Scientist: The target is YhcF, a GntR-family DNA-binding transcriptional regulator from Actinomycetes, or possibly one domain of it. The site combines its N-terminal segment with a helical patch and a loop within that patch.

The target sequence is: MFDDRSPIYRQIAEHIKADVLSEALKGDEQVMSTNQYAAFYRINPATAAKAFQQLVDEGVLYKKRGIGMFVSPDARDALRAGRREGFFTDVVDPMVNEAKAIGISLDDVIERIKGEM

The starting minibinder, 67 residues long, is: AERAFRRALRRMTRLNDEFWRRYGDLPDAEKVAIGNGADTPAGRLHRRLDAAHRRLFRALQRYLASQ

Co-folded model of the target and the binder:
Amino acid sequence: MFDDRSPIYRQIAEHIKADVLSEALKGDEQVMSTNQYAAFYRINPATAAKAFQQLVDEGVLYKKRGIGMFVSPDARDALRAGRREGFFTDVVDPMVNEAKAIGISLDDVIERIKGEM
Amino acid sequence: AERAFRRALRRMTRLNDEFWRRYGDLPDAEKVAIGNGADTPAGRLHRRLDAAHRRLFRALQRYLASQ
Repeated sequence: MFDDRSPIYRQIAEHIKADVLSEALKGDEQVMSTNQYAAFYRINPATAAKAFQQLVDEGVLYKKRGIGMFVSPDARDALRAGRREGFFTDVVDPMVNEAKAIGISLDDVIERIKGEM
Repeated sequence: AERAFRRALRRMTRLNDEFWRRYGDLPDAEKVAIGNGADTPAGRLHRRLDAAHRRLFRALQRYLASQ
């Protein structure tokens, strides 16, 4: 379901990327057309088209003329690499800052992480 | 809060149905241009739909908060 925090076309793109990362959508799998997606989720077809074009521009999807759109075979690995590259900046550093802000010691955080291993 | 949510849903649905009737069959390239803000009748309807979606989201949040 879509929220008001960001443009709907960006939320669509992120949902599809999440499905690629989780392998709910696999490499070379055909995805819904823009109109099919828009009809199924009851969204504007121009919004869906914009989202799908962004995914094509980013290399997550590719087009076969006259047939449809498909998940790029390298999409999952590329998305994983990008997520790995940003992992410390986007996930770890904010977690460390929050721990500091609310008074959780980093030693306690480290011990929790070790316990999950 | 429920009545406002229902009104927002009906308005969004009417505008979405109108867009599909008039412009659903446009080539994808033209739909992308509409999504990027083309100053055409289709682009103006698309912007009205975007506003209706925002209104619907706010009405939904108010309704949920009232439960």

How do they meet?

Colleague: Binder helix 1 lies against the target between Asn35 and Ala46, helix 2 reaches target Thr34 and the helix bearing Ala46, Lys50 and Gln53, and helix 3 runs from target Thr47 and Asn44 toward the N-terminus. These structures and all changes in binding are predictions, not measurements. Each step is compared with the parent sequence, the best design so far.

Scientist: Is leucine in place of the binder's Phe57 tolerated without loss of affinity?

Colleague: Yes, and predicted affinity even improves. On helix 3, phenylalanine rests against target Asp3 and Asp4. Leucine keeps those contacts and adds target Phe2 and Ile8, perhaps because the smaller side chain fits better between these hydrophobic neighbours. Leu57 joins the parent sequence.

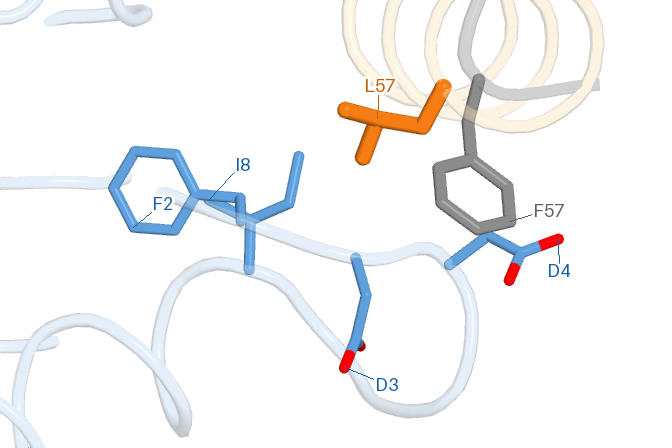
Leucine (orange) in place of binder Phe57 (gray), with target Phe2, Asp3, Asp4 and Ile8 in blue. Each close-up shows one of several predicted models, with close polar atoms joined by dashes; the text counts only contacts that most of the models share.

Scientist: Should leucine in place of Lys31 go into the affinity-maturation round?

Colleague: No; it seems to undermine modelled binding. This helix 2 lysine touches target Pro45 and Ala46, whereas leucine reaches only Ala46. Binder Asp28 also stops resting against target Thr34, so the patch may loosen in this background. Lys31 stays.

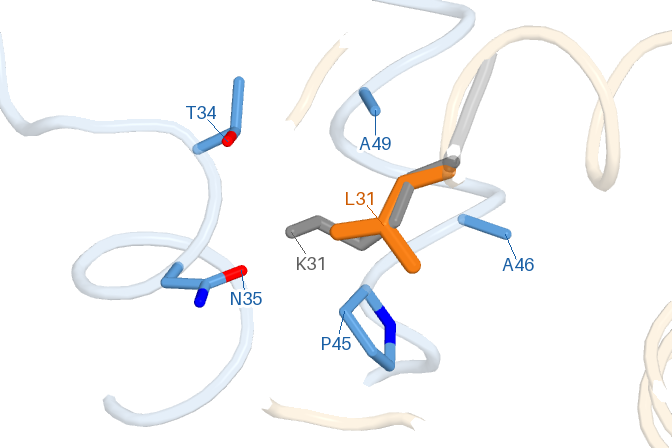
Leucine in place of binder Lys31, with target Thr34, Pro45 and Ala46.

Scientist: What is your verdict on histidine in place of Val32: a help, a hindrance, or neither?

Colleague: A major hindrance to predicted binding. Valine, on helix 2, sits against target Ala49 and Gln53, and with histidine the binder cannot be placed reliably. The larger, polar ring probably doesn't fit so close to the target helix.

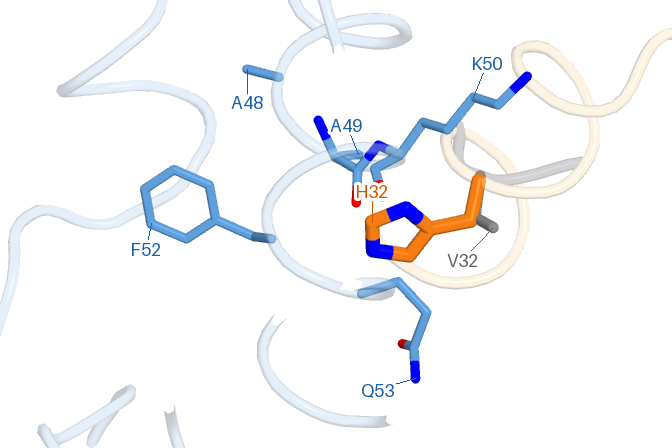
Histidine in place of binder Val32, laid onto the parent's pose, with target Ala49, Lys50 and Gln53.

Scientist: Threonine in place of His46: keep or toss, binding-wise?

Colleague: Either, since computed binding is about the same. This helix 3 histidine contacts target Asn44 and Ala46 and hydrogen-bonds to Thr47. Threonine only grazes the first two, but binder Asp50 picks up a hydrogen bond to target Thr47, which may compensate. The parent sequence retains His46.

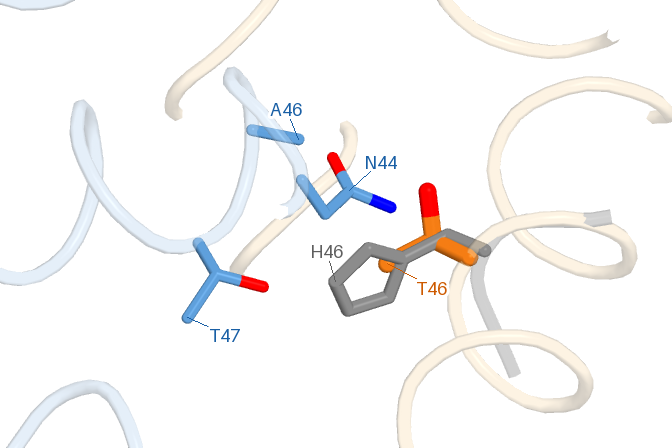
Threonine in place of binder His46, with target Asn44, Ala46 and Thr47.

Scientist: What does tyrosine in place of Met12 do to the strength of the complex?

Colleague: It is predicted to strengthen it greatly. Methionine, on helix 1, has no lasting contact with the target, while tyrosine hydrogen-bonds to the backbone of target Arg42. Hydrogen bonds also appear from binder Asn16 to target Asn44, and from binder Arg54 to the backbone of target Asp4. The rigid ring with its polar tip may help seat the whole binder. Tyr12 is carried forward.

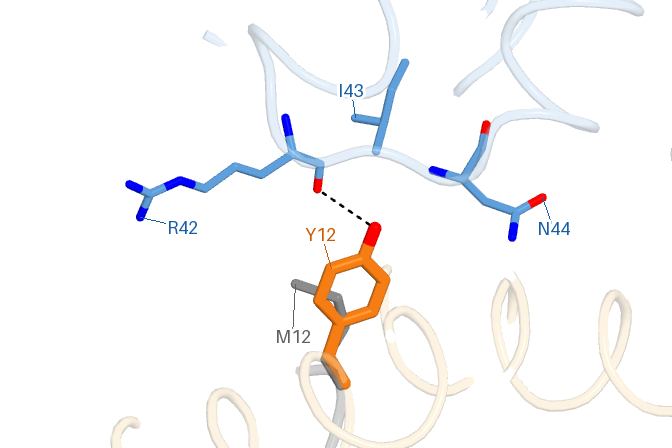
Tyrosine in place of binder Met12, with target Arg42, Ile43 and Asn44.

Scientist: Is isoleucine in place of Lys31 tolerated without loss of affinity?

Colleague: No, predicted affinity falls sharply. In the current parent, lysine hydrogen-bonds to target Asn35 and lies against Pro45 and Ala46. Isoleucine gives no dependable binding arrangement. Since leucine did keep the binder in place, the trouble may be isoleucine's branching next to the backbone more than the missing charge.

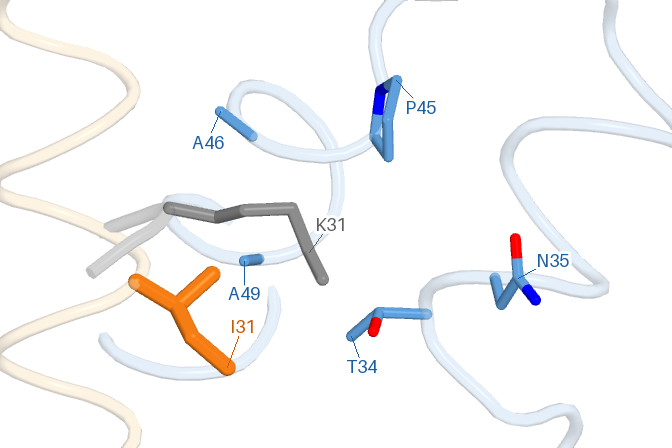
Isoleucine in place of binder Lys31, with target Asn35, Pro45 and Ala46.

Scientist: Should phenylalanine in place of Tyr12 go forward for affinity maturation?

Colleague: No; it is expected to undermine binding badly. Phenylalanine merely brushes target Arg42, and the hydrogen bond to that backbone is gone. The side chains differ only by a hydroxyl, which suggests that this group supplies much of tyrosine's benefit.

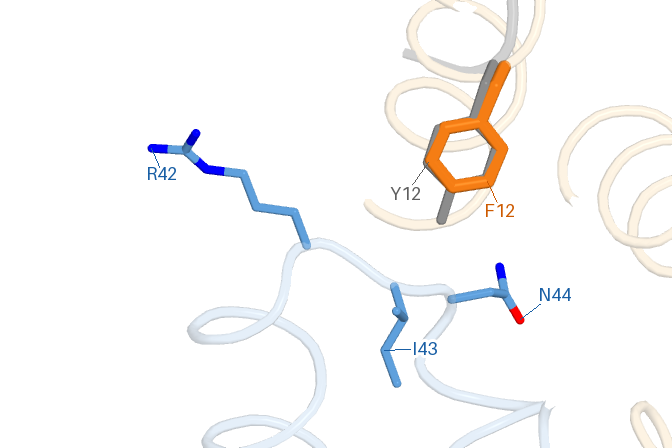
Phenylalanine in place of binder Tyr12, with target Arg42, Ile43 and Asn44.

Scientist: Is arginine in place of Gln61 a help, a hindrance, or neither?

Colleague: Neither, really, in the predictions. Glutamine, on helix 3, skims target Asp3 and Asp4. Arginine forms a salt bridge with Asp4 but also approaches the positive charge of target Arg5, and binder Asn36 loses its hydrogen bond to target Lys50. The gain and the costs may cancel. Gln61 stays.

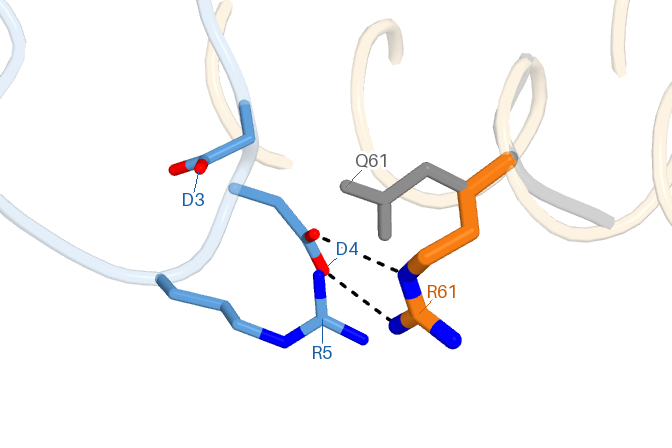
Arginine in place of binder Gln61, with target Asp3, Asp4 and Arg5.

Scientist: Threonine in place of Asp28: keep or toss?

Colleague: Toss; modelled binding is far worse. This helix 2 aspartate both touches and hydrogen-bonds to target Thr34, and with threonine the binder's position becomes uncertain. A carboxylate is a good hydrogen-bond acceptor, and the shorter, neutral threonine probably cannot reproduce that link.

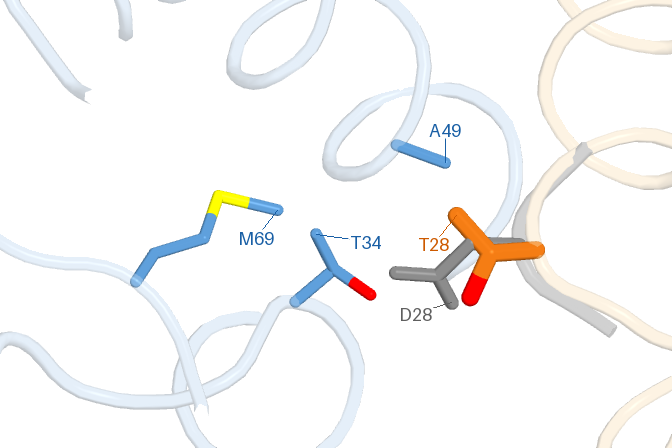
Threonine in place of binder Asp28, with target Thr34, Ala49 and Met69.

Scientist: How does alanine in place of His46 affect the strength of the complex?

Colleague: It weakens the computed complex severely. Histidine's contact with target Ala46 and hydrogen bond to Thr47 give way to a faint touch on Asn44. Binder Asn16 and Phe19 also lose their interactions with target Asn44, and binder Leu57 leaves target Ile8. Binder Asp50 bonds to target Thr47 just as it did with threonine, so the difference may be that alanine is too small to support the surrounding interface.

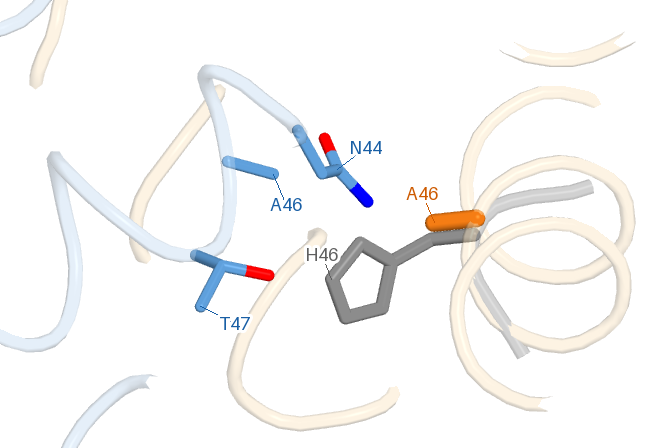
Alanine in place of binder His46, with target Asn44, Ala46 and Thr47.

Scientist: Can the binder take glutamate in place of Gly35 without losing affinity?

Colleague: No, a large loss is predicted. The backbone of this helix 2 glycine hydrogen-bonds to target Lys50, and the mutation leaves no trustworthy model of the complex. Although glutamate could in principle pair with lysine, the helices probably approach too closely to admit its side chain.

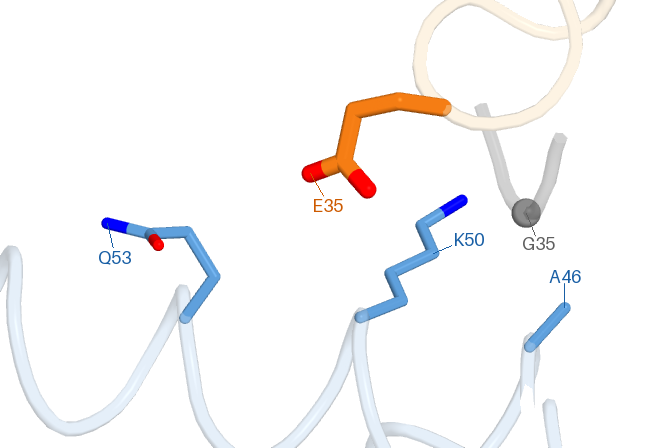
Glutamate in place of binder Gly35, laid onto the parent's pose, with target Ala46, Lys50 and Gln53.

Scientist: Does threonine in place of Asn16 belong in the affinity-maturation round?

Colleague: No; predicted binding suffers heavily. Asparagine, on helix 1, hydrogen-bonds to target Asn44, whereas the threonine variant finds no convincing placement. An amide can both donate and accept hydrogen bonds, and threonine's hydroxyl may lack the reach to replace it.

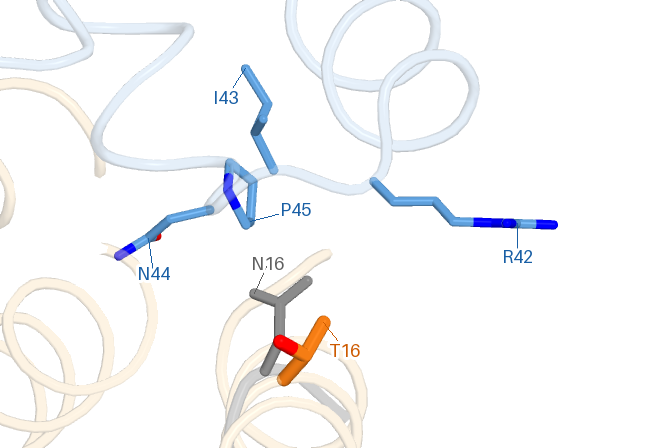
Threonine in place of binder Asn16, with target Arg42, Ile43, Asn44 and Pro45.

Scientist: Your verdict on lysine in place of Ile34: help, hindrance, or neither?

Colleague: A serious hindrance, as modelled. Isoleucine, on helix 2, covers target Ala46, and with lysine no clear binding mode emerges. Alanine's methyl group suits a hydrophobic partner and would presumably offer nothing to offset burying a charge.

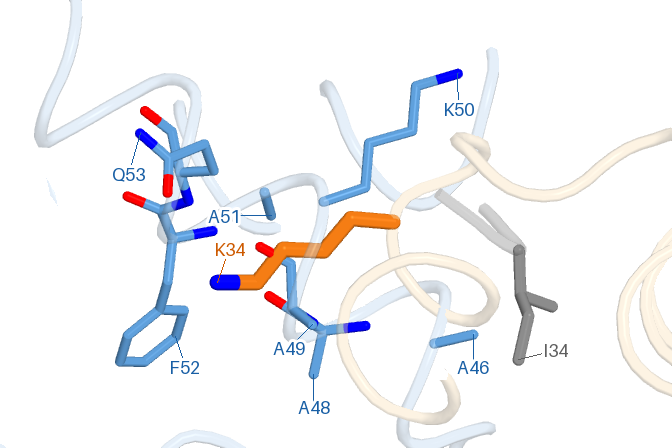
Lysine in place of binder Ile34, laid onto the parent's pose, with target Ala46, Ala49 and Lys50.

Scientist: Aspartate in place of Leu57: keep or toss?

Colleague: Toss; expected binding worsens greatly. Leucine contacts target Phe2, Asp3, Asp4 and Ile8, but aspartate retains only Phe2, and binder Leu49 comes away from target Asn44. The mutation removes hydrophobic surface and puts a negative charge near the target's aspartates, and both probably hurt.

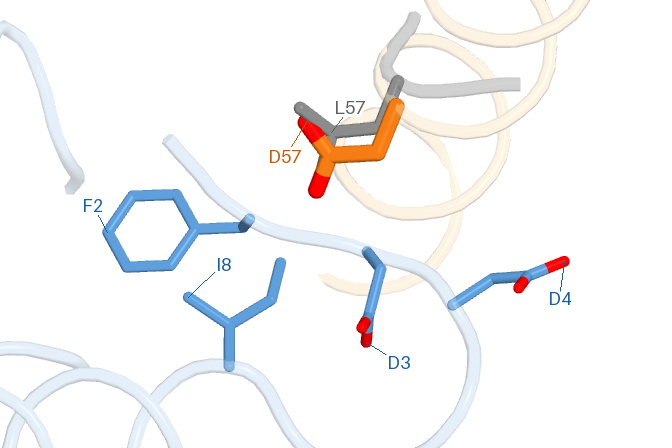
Aspartate in place of binder Leu57, with target Phe2, Asp3, Asp4 and Ile8.

Scientist: What does threonine in place of Leu49 do to the strength of the complex?

Colleague: It strengthens it, by prediction. Either residue, on helix 3, rests against target Asn44. With threonine, binder Asn16 and His46 also close in on Asn44 and binder Arg54 meets target Ile8, though binder Asn36 loses its hydrogen bond to target Lys50. A smaller, more polar side chain may let its neighbours settle around the target's amide. Thr49 enters the parent sequence.

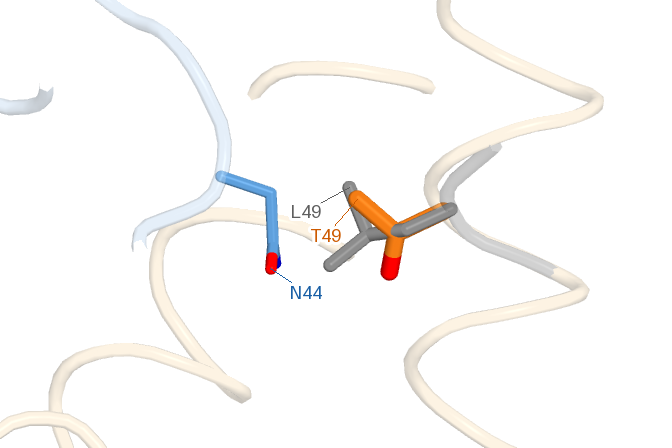
Threonine in place of binder Leu49, with target Asn44.

Scientist: On this parent sequence, is leucine in place of Lys31 tolerated?

Colleague: Yes, with predicted affinity essentially unchanged. As in the earlier step, leucine keeps target Ala46 and loses Pro45, and binder Asp28 no longer rests against target Thr34. The contacts don't explain why the same losses matter less here. With nothing gained, Lys31 remains.

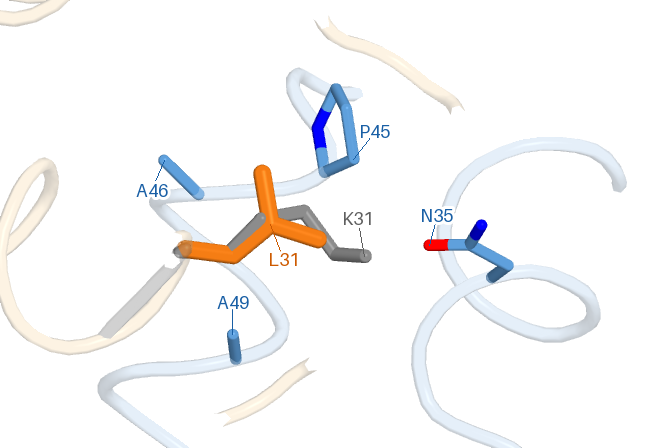
Leucine in place of binder Lys31, with target Asn35, Pro45, Ala46 and Ala49.

Scientist: Should methionine in place of Asn36 go into affinity maturation?

Colleague: It's optional; computed binding seems unaffected. Both side chains lie against target Lys50 from helix 2. Asparagine has no hydrogen bond to it in this parent, so there may be little to lose by removing the amide. Asn36 stays.

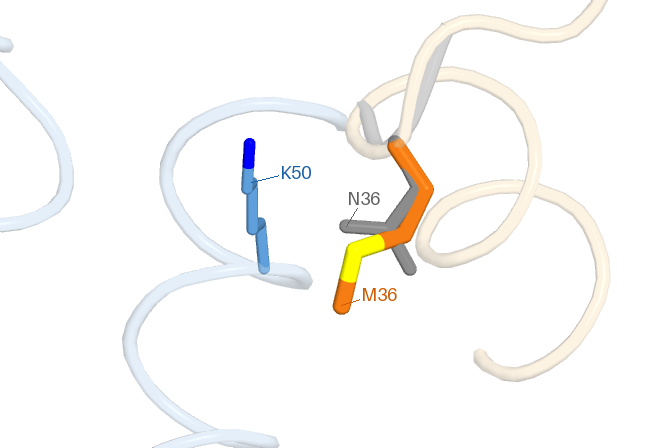
Methionine in place of binder Asn36, with target Lys50.

Scientist: Would you call threonine in place of Trp20 a help, a hindrance, or neither?

Colleague: Neither, as far as predicted binding goes. The helix 1 tryptophan spreads over target Asn35, Ala38, Ala39 and Pro45, while threonine touches only Pro45. The contacts don't show why so much surface is dispensable. Trp20 is retained.

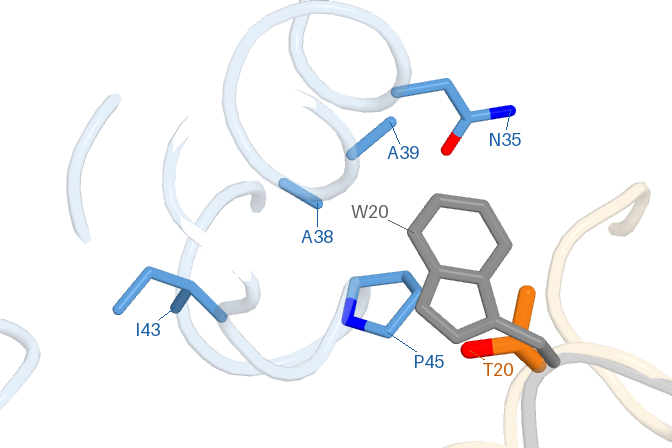
Threonine in place of binder Trp20, with target Asn35, Ala38, Ala39 and Pro45.

Scientist: Which design comes out best overall?

Colleague: The one with tyrosine in place of Met12, threonine in place of Leu49 and leucine in place of Phe57. It is predicted to bind far better than the start, and its interface is modelled with confidence.

Its sequence is: AERAFRRALRRYTRLNDEFWRRYGDLPDAEKVAIGNGADTPAGRLHRRTDAAHRRLLRALQRYLASQ

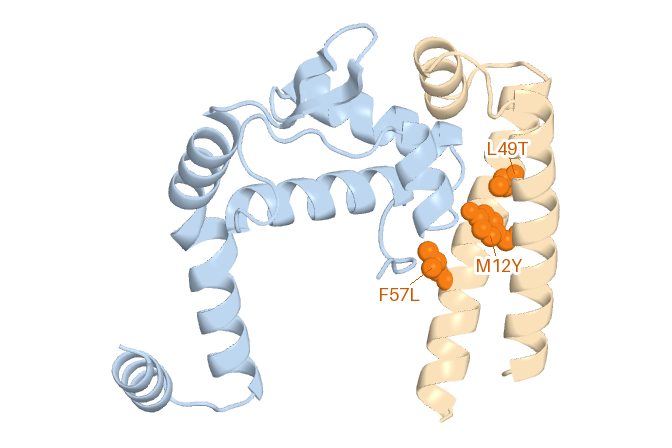
The whole final complex, with the target pale blue, the binder pale orange, and the changed binder side chains Tyr12, Thr49 and Leu57 as orange spheres.

Scientist: So what does this target want from a binder?

Colleague: The predictions favor polar partners around the target's Arg42 to Asn44 loop: a tyrosine hydroxyl at binder position 12, an asparagine amide at 16, and threonine over leucine at 49. Position 46 takes histidine or threonine. Against the target's N-terminal segment, they favor leucine at 57. Along helix 2, they favor Asp28 for target Thr34, and a close fit of hydrophobic Val32 and Ile34 and tiny Gly35 against the target helix from Ala46 to Gln53.

They argue against phenylalanine at 12, threonine at 16 or 28, isoleucine at 31, histidine at 32, alanine at 46, and the charged replacements tried at 34, 35 and 57. Leucine at 31 is neutral at best, and the mutations at 20, 36 and 61 change little. Well-placed hydrogen bonds and a snug fit appear to matter more to predicted binding here than a broad side chain or an extra salt bridge at the edge.